The most distinctive residue at this site is a phenylalanine, which sits beside an arginine in a loop near an acidic helix. The target is a DUF952 domain-containing protein, possibly just one domain of it, and the binder is an antibody Fv. All structures and binding outcomes here are predictions, not measurements.

Target: MTTVVHVAIADDWEAAANIGEYGVSTRGVSVDEAGYVAAVGPAGVQGVLDARYGDIRFAVVVVLLDREALEAGGVVVRADERGGFAIEGAIPLGGAEVLRVVPVERIGGRLRAPSVLD

Starting Fv: VH: EVQLVESGGGLVQPGGSLRLSCAASGFTFSKYAMNWVRQAPGKGLEWVSYISRSGLYIYYADSVKGRFTISRDNAKNSLYLQMNSLRAEDTAVYYCARWDSGRYYILRYGKIDYWGQGTLVTVSS VL: DIVMTQSPLSLPVTPGEPASISCRSSQSLRYDKGNYILDWYLQKPGQSPQLLIYLASKRASGVPDRFSGSGSGTDFTLKISRVEAEDVGVYYCMQSYNGYTFGQGTRLEIK

Predicted structure:
């Protein structure tokens, strides 16, 4: 099983439950605009938090995803050369694709990747 | 028809506490995030706090963080604001406000679509 | 924090004439292509605020066609094509792109 991790604004993730799927690529970019939902391997999460979420005023979660379950459900997942992933479609909710949703804490003014990713 | 009715305002001394309530009716309360917004006499609108539909995600303005606590009871269709360590600067009309995040497959946005009539809080010696 | 700056702060208008209110943000409010997280509210005298415009340009239910919103990035405008007496009040822009911030308000008055 290969775990890929998406960084999400918590409210976006919670609201998607009413639809049954989630369609935000990264902060301020929809899947419709990007063509994919952005993800990284677990080791890359801290870099995403630092690069794109440092000034965020909203709660942030990390979403642990089963790559093989996504692919079995018909969602293409492409790796890039820098350890990132492009999930080419909305993420279905309510199935085996989502392993965990873990809050991100701000410690000393910095968002910290949760230790469960280690 | 959507109704939001605030209560619990009044006169309180600096350092005191007050609890505001907002009774919601005419819609499924548990499907909407909620806000408190305040307006000091003769001044503009200031956002105070937000609570998500489940109550899991809560945000505060820096000016009230650590002193105010937002909460909700979805079984009672009620929103609350516990205000502690009140200051003269907290004197305002406090509005209960419904946050509508839309019904389409694009849920990255919301807006305040309904406001209550407000309840006045006066912090004065 | 994103600072929202309105101008003018006071706007006297002759009935039947157009009015224009500016709102500028300290950061881009672009969520995605064509969507800016900027709303407009009107507070009439003695009343609670009411939603006029959302996503910079979309009219809320029941808002007359004479109200329109436009803009992109950091610069936004609310226009009233022909001001009526019932349009008197204070107009606020608000961002919810990151945090929640109102502008200072623009008081529209009939001269």
């Amino acid at each position: 099983m290969t775990t890929v991790v998406h960084v999400a604004i918590a409210d976006d993730w919670e609201a998607a439950a009413n639809i049954g799927e989630y369609g935000v690529s990264t902060r301020g970019v929809s899947v419709d605009e990007a063509g994919y939902v952005a993800a990284v391997g677990p080791a890359g999460v801290q870099g995403v938090l630092d690069a794109r979420y440092g000034d965020i005023r909203f709660a942030v979660v990390v979403v642990l995803l089963d790559r093989e379950a996504l692919e079995a459900g018909g969602v293409v997942v492409r790796a890039d050369e820098r350890g990132g992933f492009a999930i080419e479609g909305a993420i279905p909710l309510g199935g085996a694709e989502v392993l965990r949703v873990v809050p991100v804490e701000r410690i000393g003014g910095r968002l910290r990747a949760p230790s469960v990713l280690d | 028809e959507v109704q939001l009715v605030e209560s619990g305002g009044g006169l309180v001394q600096p350092g005191g506490s007050l609890r505001l309530s907002c009774a919601a009716s005419g819609f499924t309360f548990s499907k909407y995030a909620m806000n408190w917004v305040r307006q000091a006499p003769g001044k503009g609108l200031e956002w105070v706090s937000y609570i998500s539909r489940s109550g899991l995600y809560i945000y505060y303005a820096d000016s009230v963080k650590g002193r105010f606590t937002i909460s909700r009871d979805n079984a009672k269709n009620s929103l609350y604001l516990q205000m502690n360590s009140l200051r003269a600067e907290d004197t305002a009309v406090y509005y209960c406000a419904r946050w509508d995040s839309g019904r389409y497959y694009i849920l990255r946005y919301g807006k305040i679509d309904y406001w209550g009539q407000g309840t006045l809080v006066t912090v004065s010696s | 924090d994103i600072v929202m700056t309105q101008s003018p702060l006071s706007l006297p208008v002759t009935p039947g004439e157009p009015a224009s209110i500016s709102c500028r943000s300290s950061q881009s409010l672009r969520y995605d292509k064509g969507n800016y997280i900027l709303d407009w509210y009107l507070q009439k005298p003695g009343q609670s605020p009411q939603l006029l415009i959302y996503l910079a340009s979309k009219r809320a239910s029941g808002v007359p066609d004479r109200f329109s919103g436009s803009g992109s990035g950091t610069d936004f405008t609310l226009k009233i094509s022909r001001v009526e007496a019932e349009d008197v009040g204070v107009y606020y822009c608000m961002q919810s792109y990151n945090g929640y911030t109102f502008g200072q308000g623009t008081r529209l008055e009939i001269k």

Numbering is sequential along each chain. Binder residues carry VH or VL, and unprefixed residues are the target's. Each design is compared with the reference, meaning the best design so far.

## Design 1: VH 105 and 110

VH Tyr105 to Trp and VH Gly110 to Tyr, both in CDR-H3, are together expected to help. The old VH Tyr105 lies against Ile19, whereas the larger indole also reaches Glu21, Gly23, Val31 and Ala90. VH Tyr110 hydrogen bonds to Asp12, where glycine had no lasting contact. Broader packing and the new bond could each contribute, and both replacements carry forward.

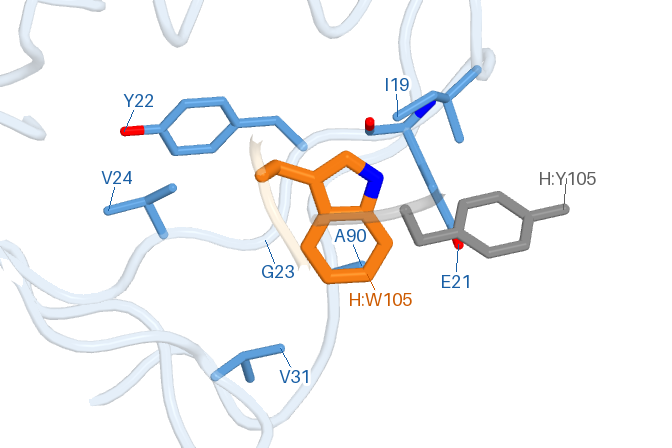
VH Tyr105 to Trp near Ile19, Glu21, Gly23 and Val31, with the old binder overlaid on the new pose (old side chain gray, new orange, target residues blue). Dashes in these pictures mark polar contacts in a single prediction; some don't hold up in repeat predictions, and the text doesn't count them.

## Design 2: VH 109

VH Tyr109 to Gly in CDR-H3 gives a better predicted binder. Neither residue holds a contact with the target, but neighboring VH Arg108 now rests against Asp11 and Phe58, and its backbone bonds to Asp12. Glycine may let the loop settle differently, although VH Tyr110 loses its Asp12 bond. This becomes the reference.

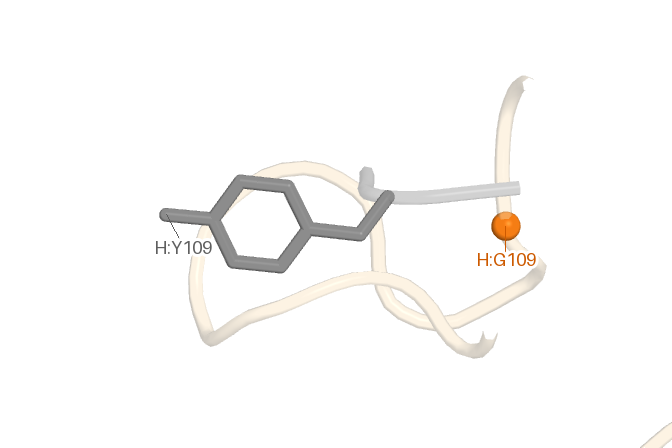
VH Tyr109 to Gly, with no target residue close enough to draw.

## Design 3: VH 52, 59 and 105

VH Ser52 to His, VH Tyr59 to Arg and VH Trp105 to Asn are strongly disfavored by the calculation. No reliable pose emerges, so only the old contacts can be read. In CDR-H2, VH Ser52 bonds to Glu14, while VH Tyr59 bonds to Asp11 and the Ala59 backbone and lies against Phe58. VH Trp105 touches Ser30 in the reference. Disturbing so much together may undo the fit, but no single replacement can be blamed. The reference stays.

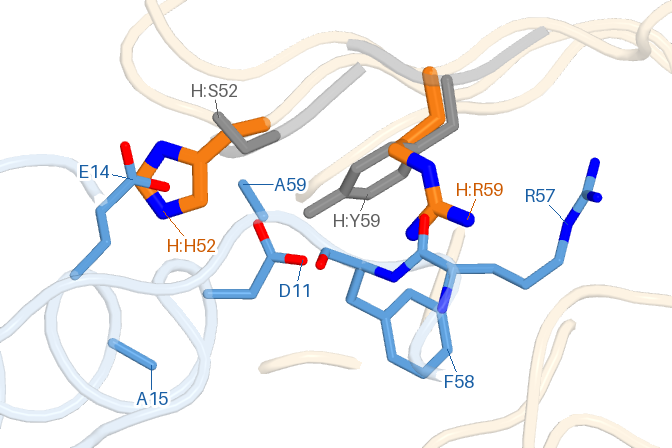
VH Tyr59 to Arg and VH Ser52 to His, overlaid on the earlier pose near Asp11, Glu14, Phe58 and Ala59.

## Design 4: VL 100

VL Tyr100 to Leu in CDR-L3 leaves predicted binding about the same. Both side chains sit against Phe58, which suggests that a nonpolar surface suffices here, aromatic or not. The reference keeps its tyrosine.

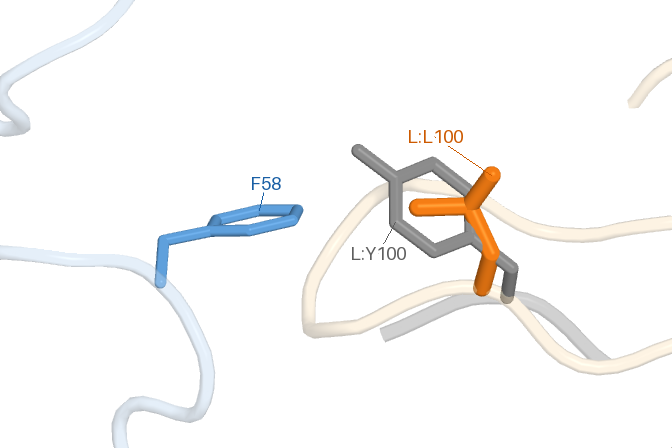
VL Tyr100 to Leu beside Phe58.

## Design 5: VH 56

VH Leu56 to Lys in CDR-H2 makes little difference in silico. Both residues only graze Glu14, and lysine forms no salt bridge with it. A nearby opposite charge seems to offer little unless the groups actually pair. Leucine is retained.

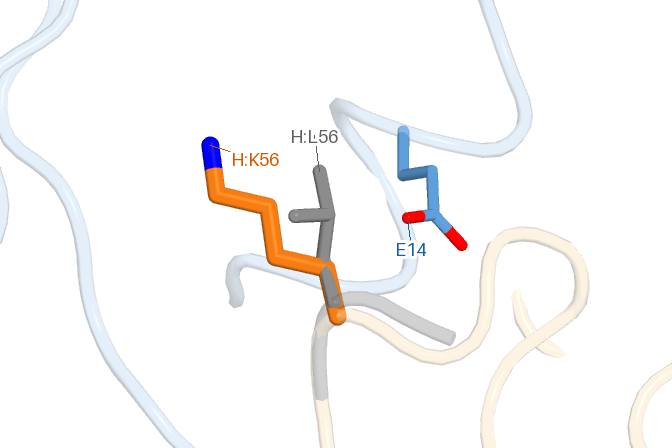
VH Leu56 to Lys near Glu14.

## Design 6: VH 52 and VL 98

With VH Ser52 to Ala and VL Asn98 to Phe, the predicted effect is strongly negative. The complex cannot be placed with confidence. Alanine lacks the hydroxyl that bonds to Glu14. In CDR-L3, VL Asn98 bonds to the backbone of Asp55 and Arg57 and nestles against Ile56, and a phenyl ring cannot supply those bonds. Either loss could matter, and neither replacement is kept.

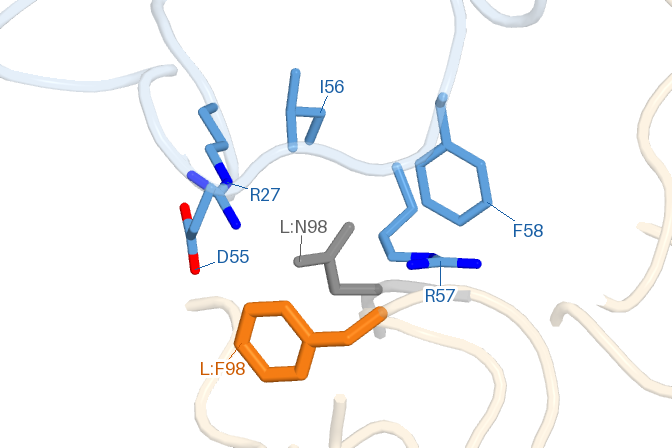
VL Asn98 to Phe, overlaid on the earlier pose near Asp55, Ile56, Arg57 and Phe58.

## Design 7: VH 52 and VL 31

The combination of VH Ser52 to His and VL Tyr31 to Lys underperforms badly in silico. Histidine touches Glu14 without serine's hydrogen bond, and VH Ser54 loses its bond to Glu14 too. In CDR-L1, tyrosine simply rested on Gly28, while lysine adds a salt bridge to Asp12 and bonds to the backbone of Gly28 and Ser30. Disrupted hydroxyl bonding at Glu14 may outweigh those gains, though the replacements are not separated. Both are dropped.

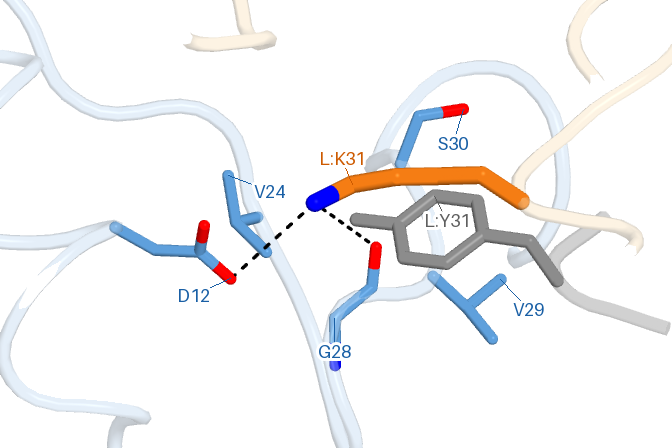
VL Tyr31 to Lys among Asp12, Gly28, Val29 and Ser30.

## Design 8: VH 108

VH Arg108 to Ser in CDR-H3 is expected to hurt. Arginine lies along Asp11, Asp12 and Phe58, with a backbone bond to Asp12, whereas serine only brushes Asp12. VH Tyr59 also lets go of Asp11. A long, positive side chain plausibly suits this acidic patch, so the reference stands.

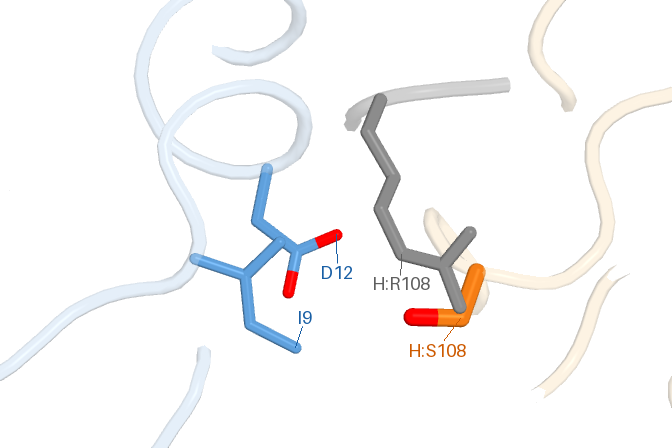
VH Arg108 to Ser near Ile9 and Asp12, with the old binder overlaid on the new pose.

## Design 9: VH 108

VH Arg108 to Gln yields a poorer predicted binder. Glutamine keeps none of arginine's contacts, although VH Tyr110 regains its bond to Asp12. Since a longer neutral residue falls short as serine does, charge or arginine's full reach may be what counts. Arginine stays.

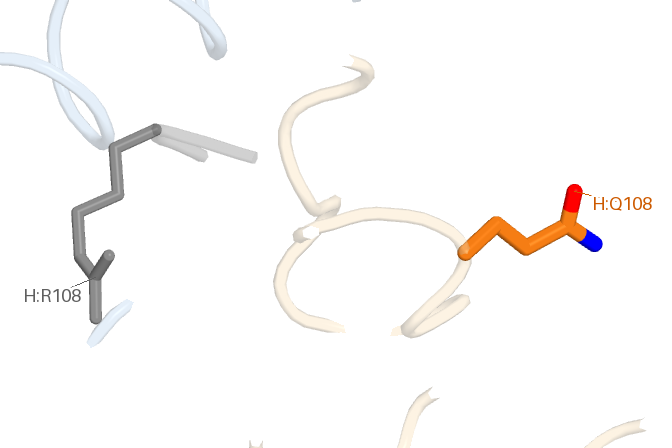
VH Arg108 to Gln, with the old binder overlaid on the new pose and no target residue close enough to draw.

## Design 10: VL 96

VL Ser96 to Thr in CDR-L3 is favored by the calculation. Either residue makes only glancing contact with Phe58, so direct contacts do not explain the gain. In CDR-L1, VL Asp32 recovers a bond to the Ser30 backbone and VL Lys33 meets the target's Asp32, hinting at an indirect effect. Threonine joins the reference.

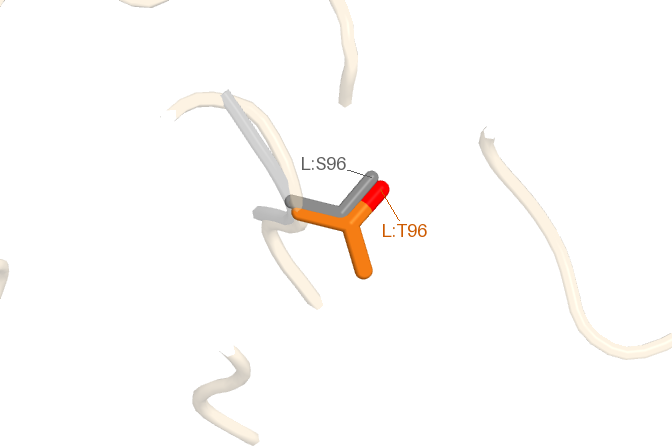
VL Ser96 to Thr, with no target residue close enough to draw.

## Design 11: VL 32

For VL Asp32 to Glu in CDR-L1, the predicted effect is negative. Both acids bond to the side chain and backbone of Ser30, and both sit near the like charge of Glu33. Glutamate adds a backbone bond to Gly28 but gives up packing against Val29 and Ser30. The shorter side chain probably fits this loop more snugly, and it is kept.

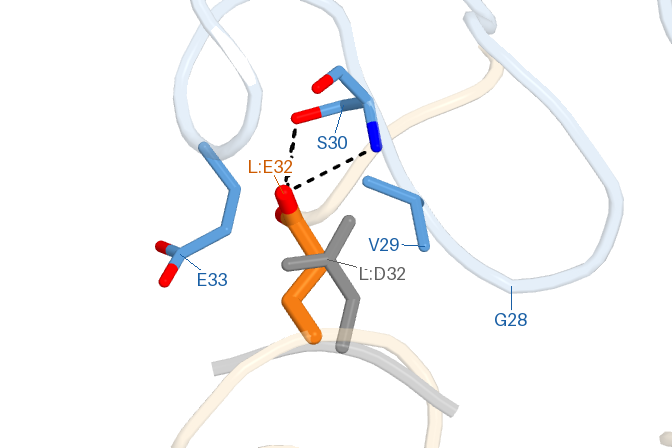
VL Asp32 to Glu beside Gly28, Val29, Ser30 and Glu33.

## Design 12: VH 52

VH Ser52 to Leu in CDR-H2 underperforms in silico. Leucine contacts Ala10, Asp11 and Glu14 but cannot replace serine's bond to Glu14, and VH Tyr50 and VH Tyr59 both lose their bonds to Asp11. With this position isolated, the likely lesson is that a small hydroxyl suits these carboxylates better than nonpolar bulk. That also fits the histidine and alanine designs. Serine remains.

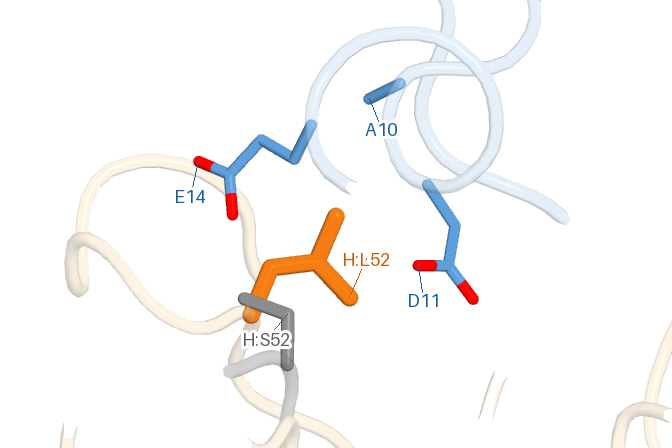
VH Ser52 to Leu against Ala10, Asp11 and Glu14.

## Design 13: VH 57

VH Tyr57 to Ala in CDR-H2 is disfavored by the calculation. The ring covers Ala10, Glu14 and Ala59, which alanine scarcely reaches. Tyrosine seems to fill the space between the helix and the Phe58 loop, and the reference is unchanged.

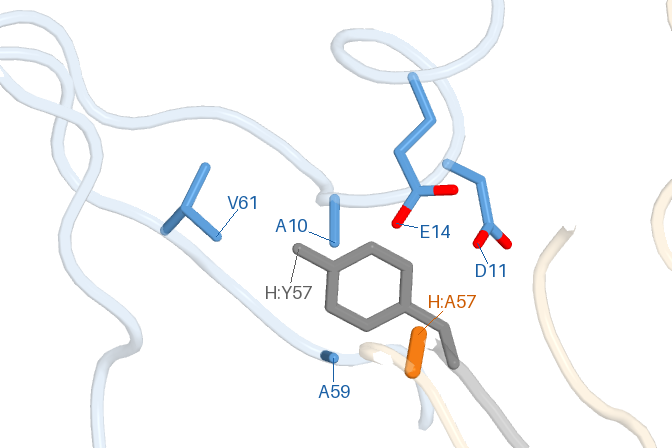
VH Tyr57 to Ala near Ala10, Glu14, Ala59 and Val61.

## Design 14: VH 105 and 107

VH Trp105 to Leu and VH Leu107 to Ile, both in CDR-H3, make a far poorer predicted binder. Light contact by tryptophan with Val24 and Ser30 gives way to light contact by leucine with Ile19. VH Leu107 touches Asp12, Ala16 and Tyr22 and bonds to Asp12 through its backbone, all of which isoleucine loses. VH Arg108 also leaves Asp12. Removing the indole or adding a beta branch may reshape the loop, and neither replacement is adopted.

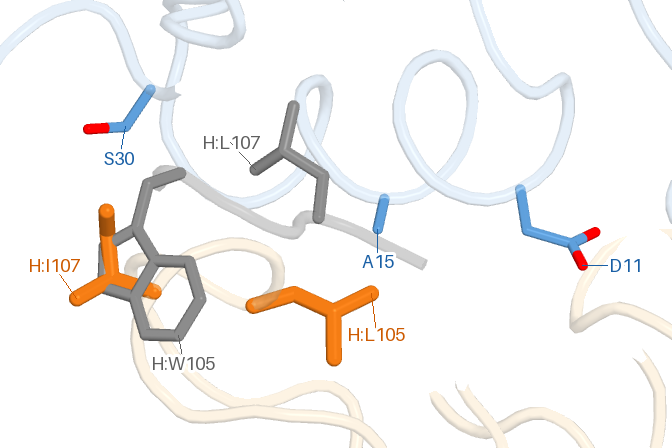
VH Leu107 to Ile and VH Trp105 to Leu near Asp11, Ala15 and Ser30, with the old binder overlaid on the new pose.

## Design 15: VH 53, VH 107 and VL 33

VH Arg53 to Gln, VH Leu107 to Gly and VL Lys33 to Ile together outperform the reference in silico. In CDR-H2, glutamine keeps arginine's backbone bond to Glu14, loses the Ala15 contact, and adds bonds to the Glu14 backbone and Asn18. VH Lys31 also engages Asn18.

Glycine gives up leucine's CDR-H3 contacts, so those are apparently dispensable in this combination. In CDR-L1, isoleucine still touches Glu33 but loses lysine's backbone bond to it and the contact with the target's Asp32. Richer hydrogen bonding along the helix may explain the gain, though credit cannot be divided. All three carry forward.

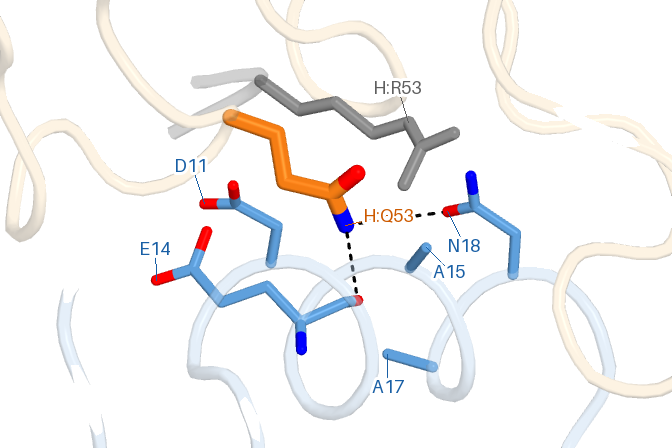
VH Arg53 to Gln beside Glu14, Ala15 and Asn18.

## What the predictions favor

Design 15 is the best overall, a far better predicted binder than the start, with a confidently modelled interface. It carries Gln53, Trp105, Gly107, Gly109 and Tyr110 in VH, and Ile33 and Thr96 in VL.

Final Fv: VH: EVQLVESGGGLVQPGGSLRLSCAASGFTFSKYAMNWVRQAPGKGLEWVSYISQSGLYIYYADSVKGRFTISRDNAKNSLYLQMNSLRAEDTAVYYCARWDSGRYWIGRGYKIDYWGQGTLVTVSS VL: DIVMTQSPLSLPVTPGEPASISCRSSQSLRYDIGNYILDWYLQKPGQSPQLLIYLASKRASGVPDRFSGSGSGTDFTLKISRVEAEDVGVYYCMQTYNGYTFGQGTRLEIK

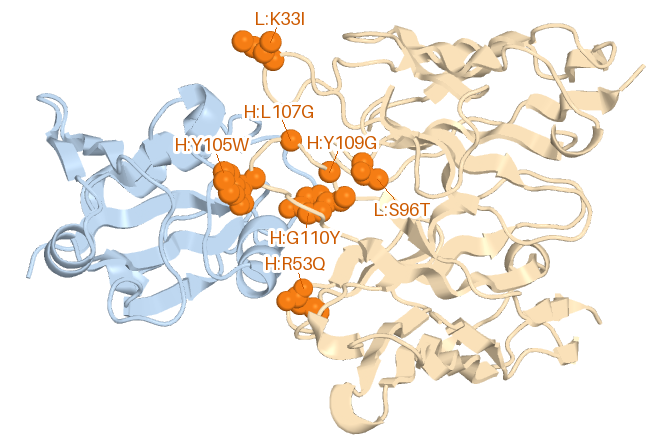
The final complex, with the target pale blue, the binder pale orange and side chains that differ from the start as orange spheres.

Along the helix, the predictions favor neutral hydrogen bonders: VH Ser52 and VH Ser54 at Glu14, and VH Gln53 reaching Asn18. Aromatics supply the packing, with VH Tyr57 over Ala10 and Ala59, VH Tyr59 spanning Asp11 and Phe58, and VH Trp105 against Gly23, Val24 and Val31. VH Arg108 is preferred to serine or glutamine, though it holds no steady contact in the final model.

On the loops, the favored design uses a short acid, VL Asp32, at Ser30 and an amide, VL Asn98, at the Asp55 and Arg57 backbone. VL Asp1 forms a salt bridge with Arg57, and Phe58 accepts either tyrosine or leucine at VL 100.

The calculations argue against nonpolar bulk at VH 52, shrinking VH Tyr57 and lengthening VL Asp32. Replacements at VH 59, VL 31 and VL 98, and smaller residues at VH 105, also warrant caution, although they are disfavored only in combinations.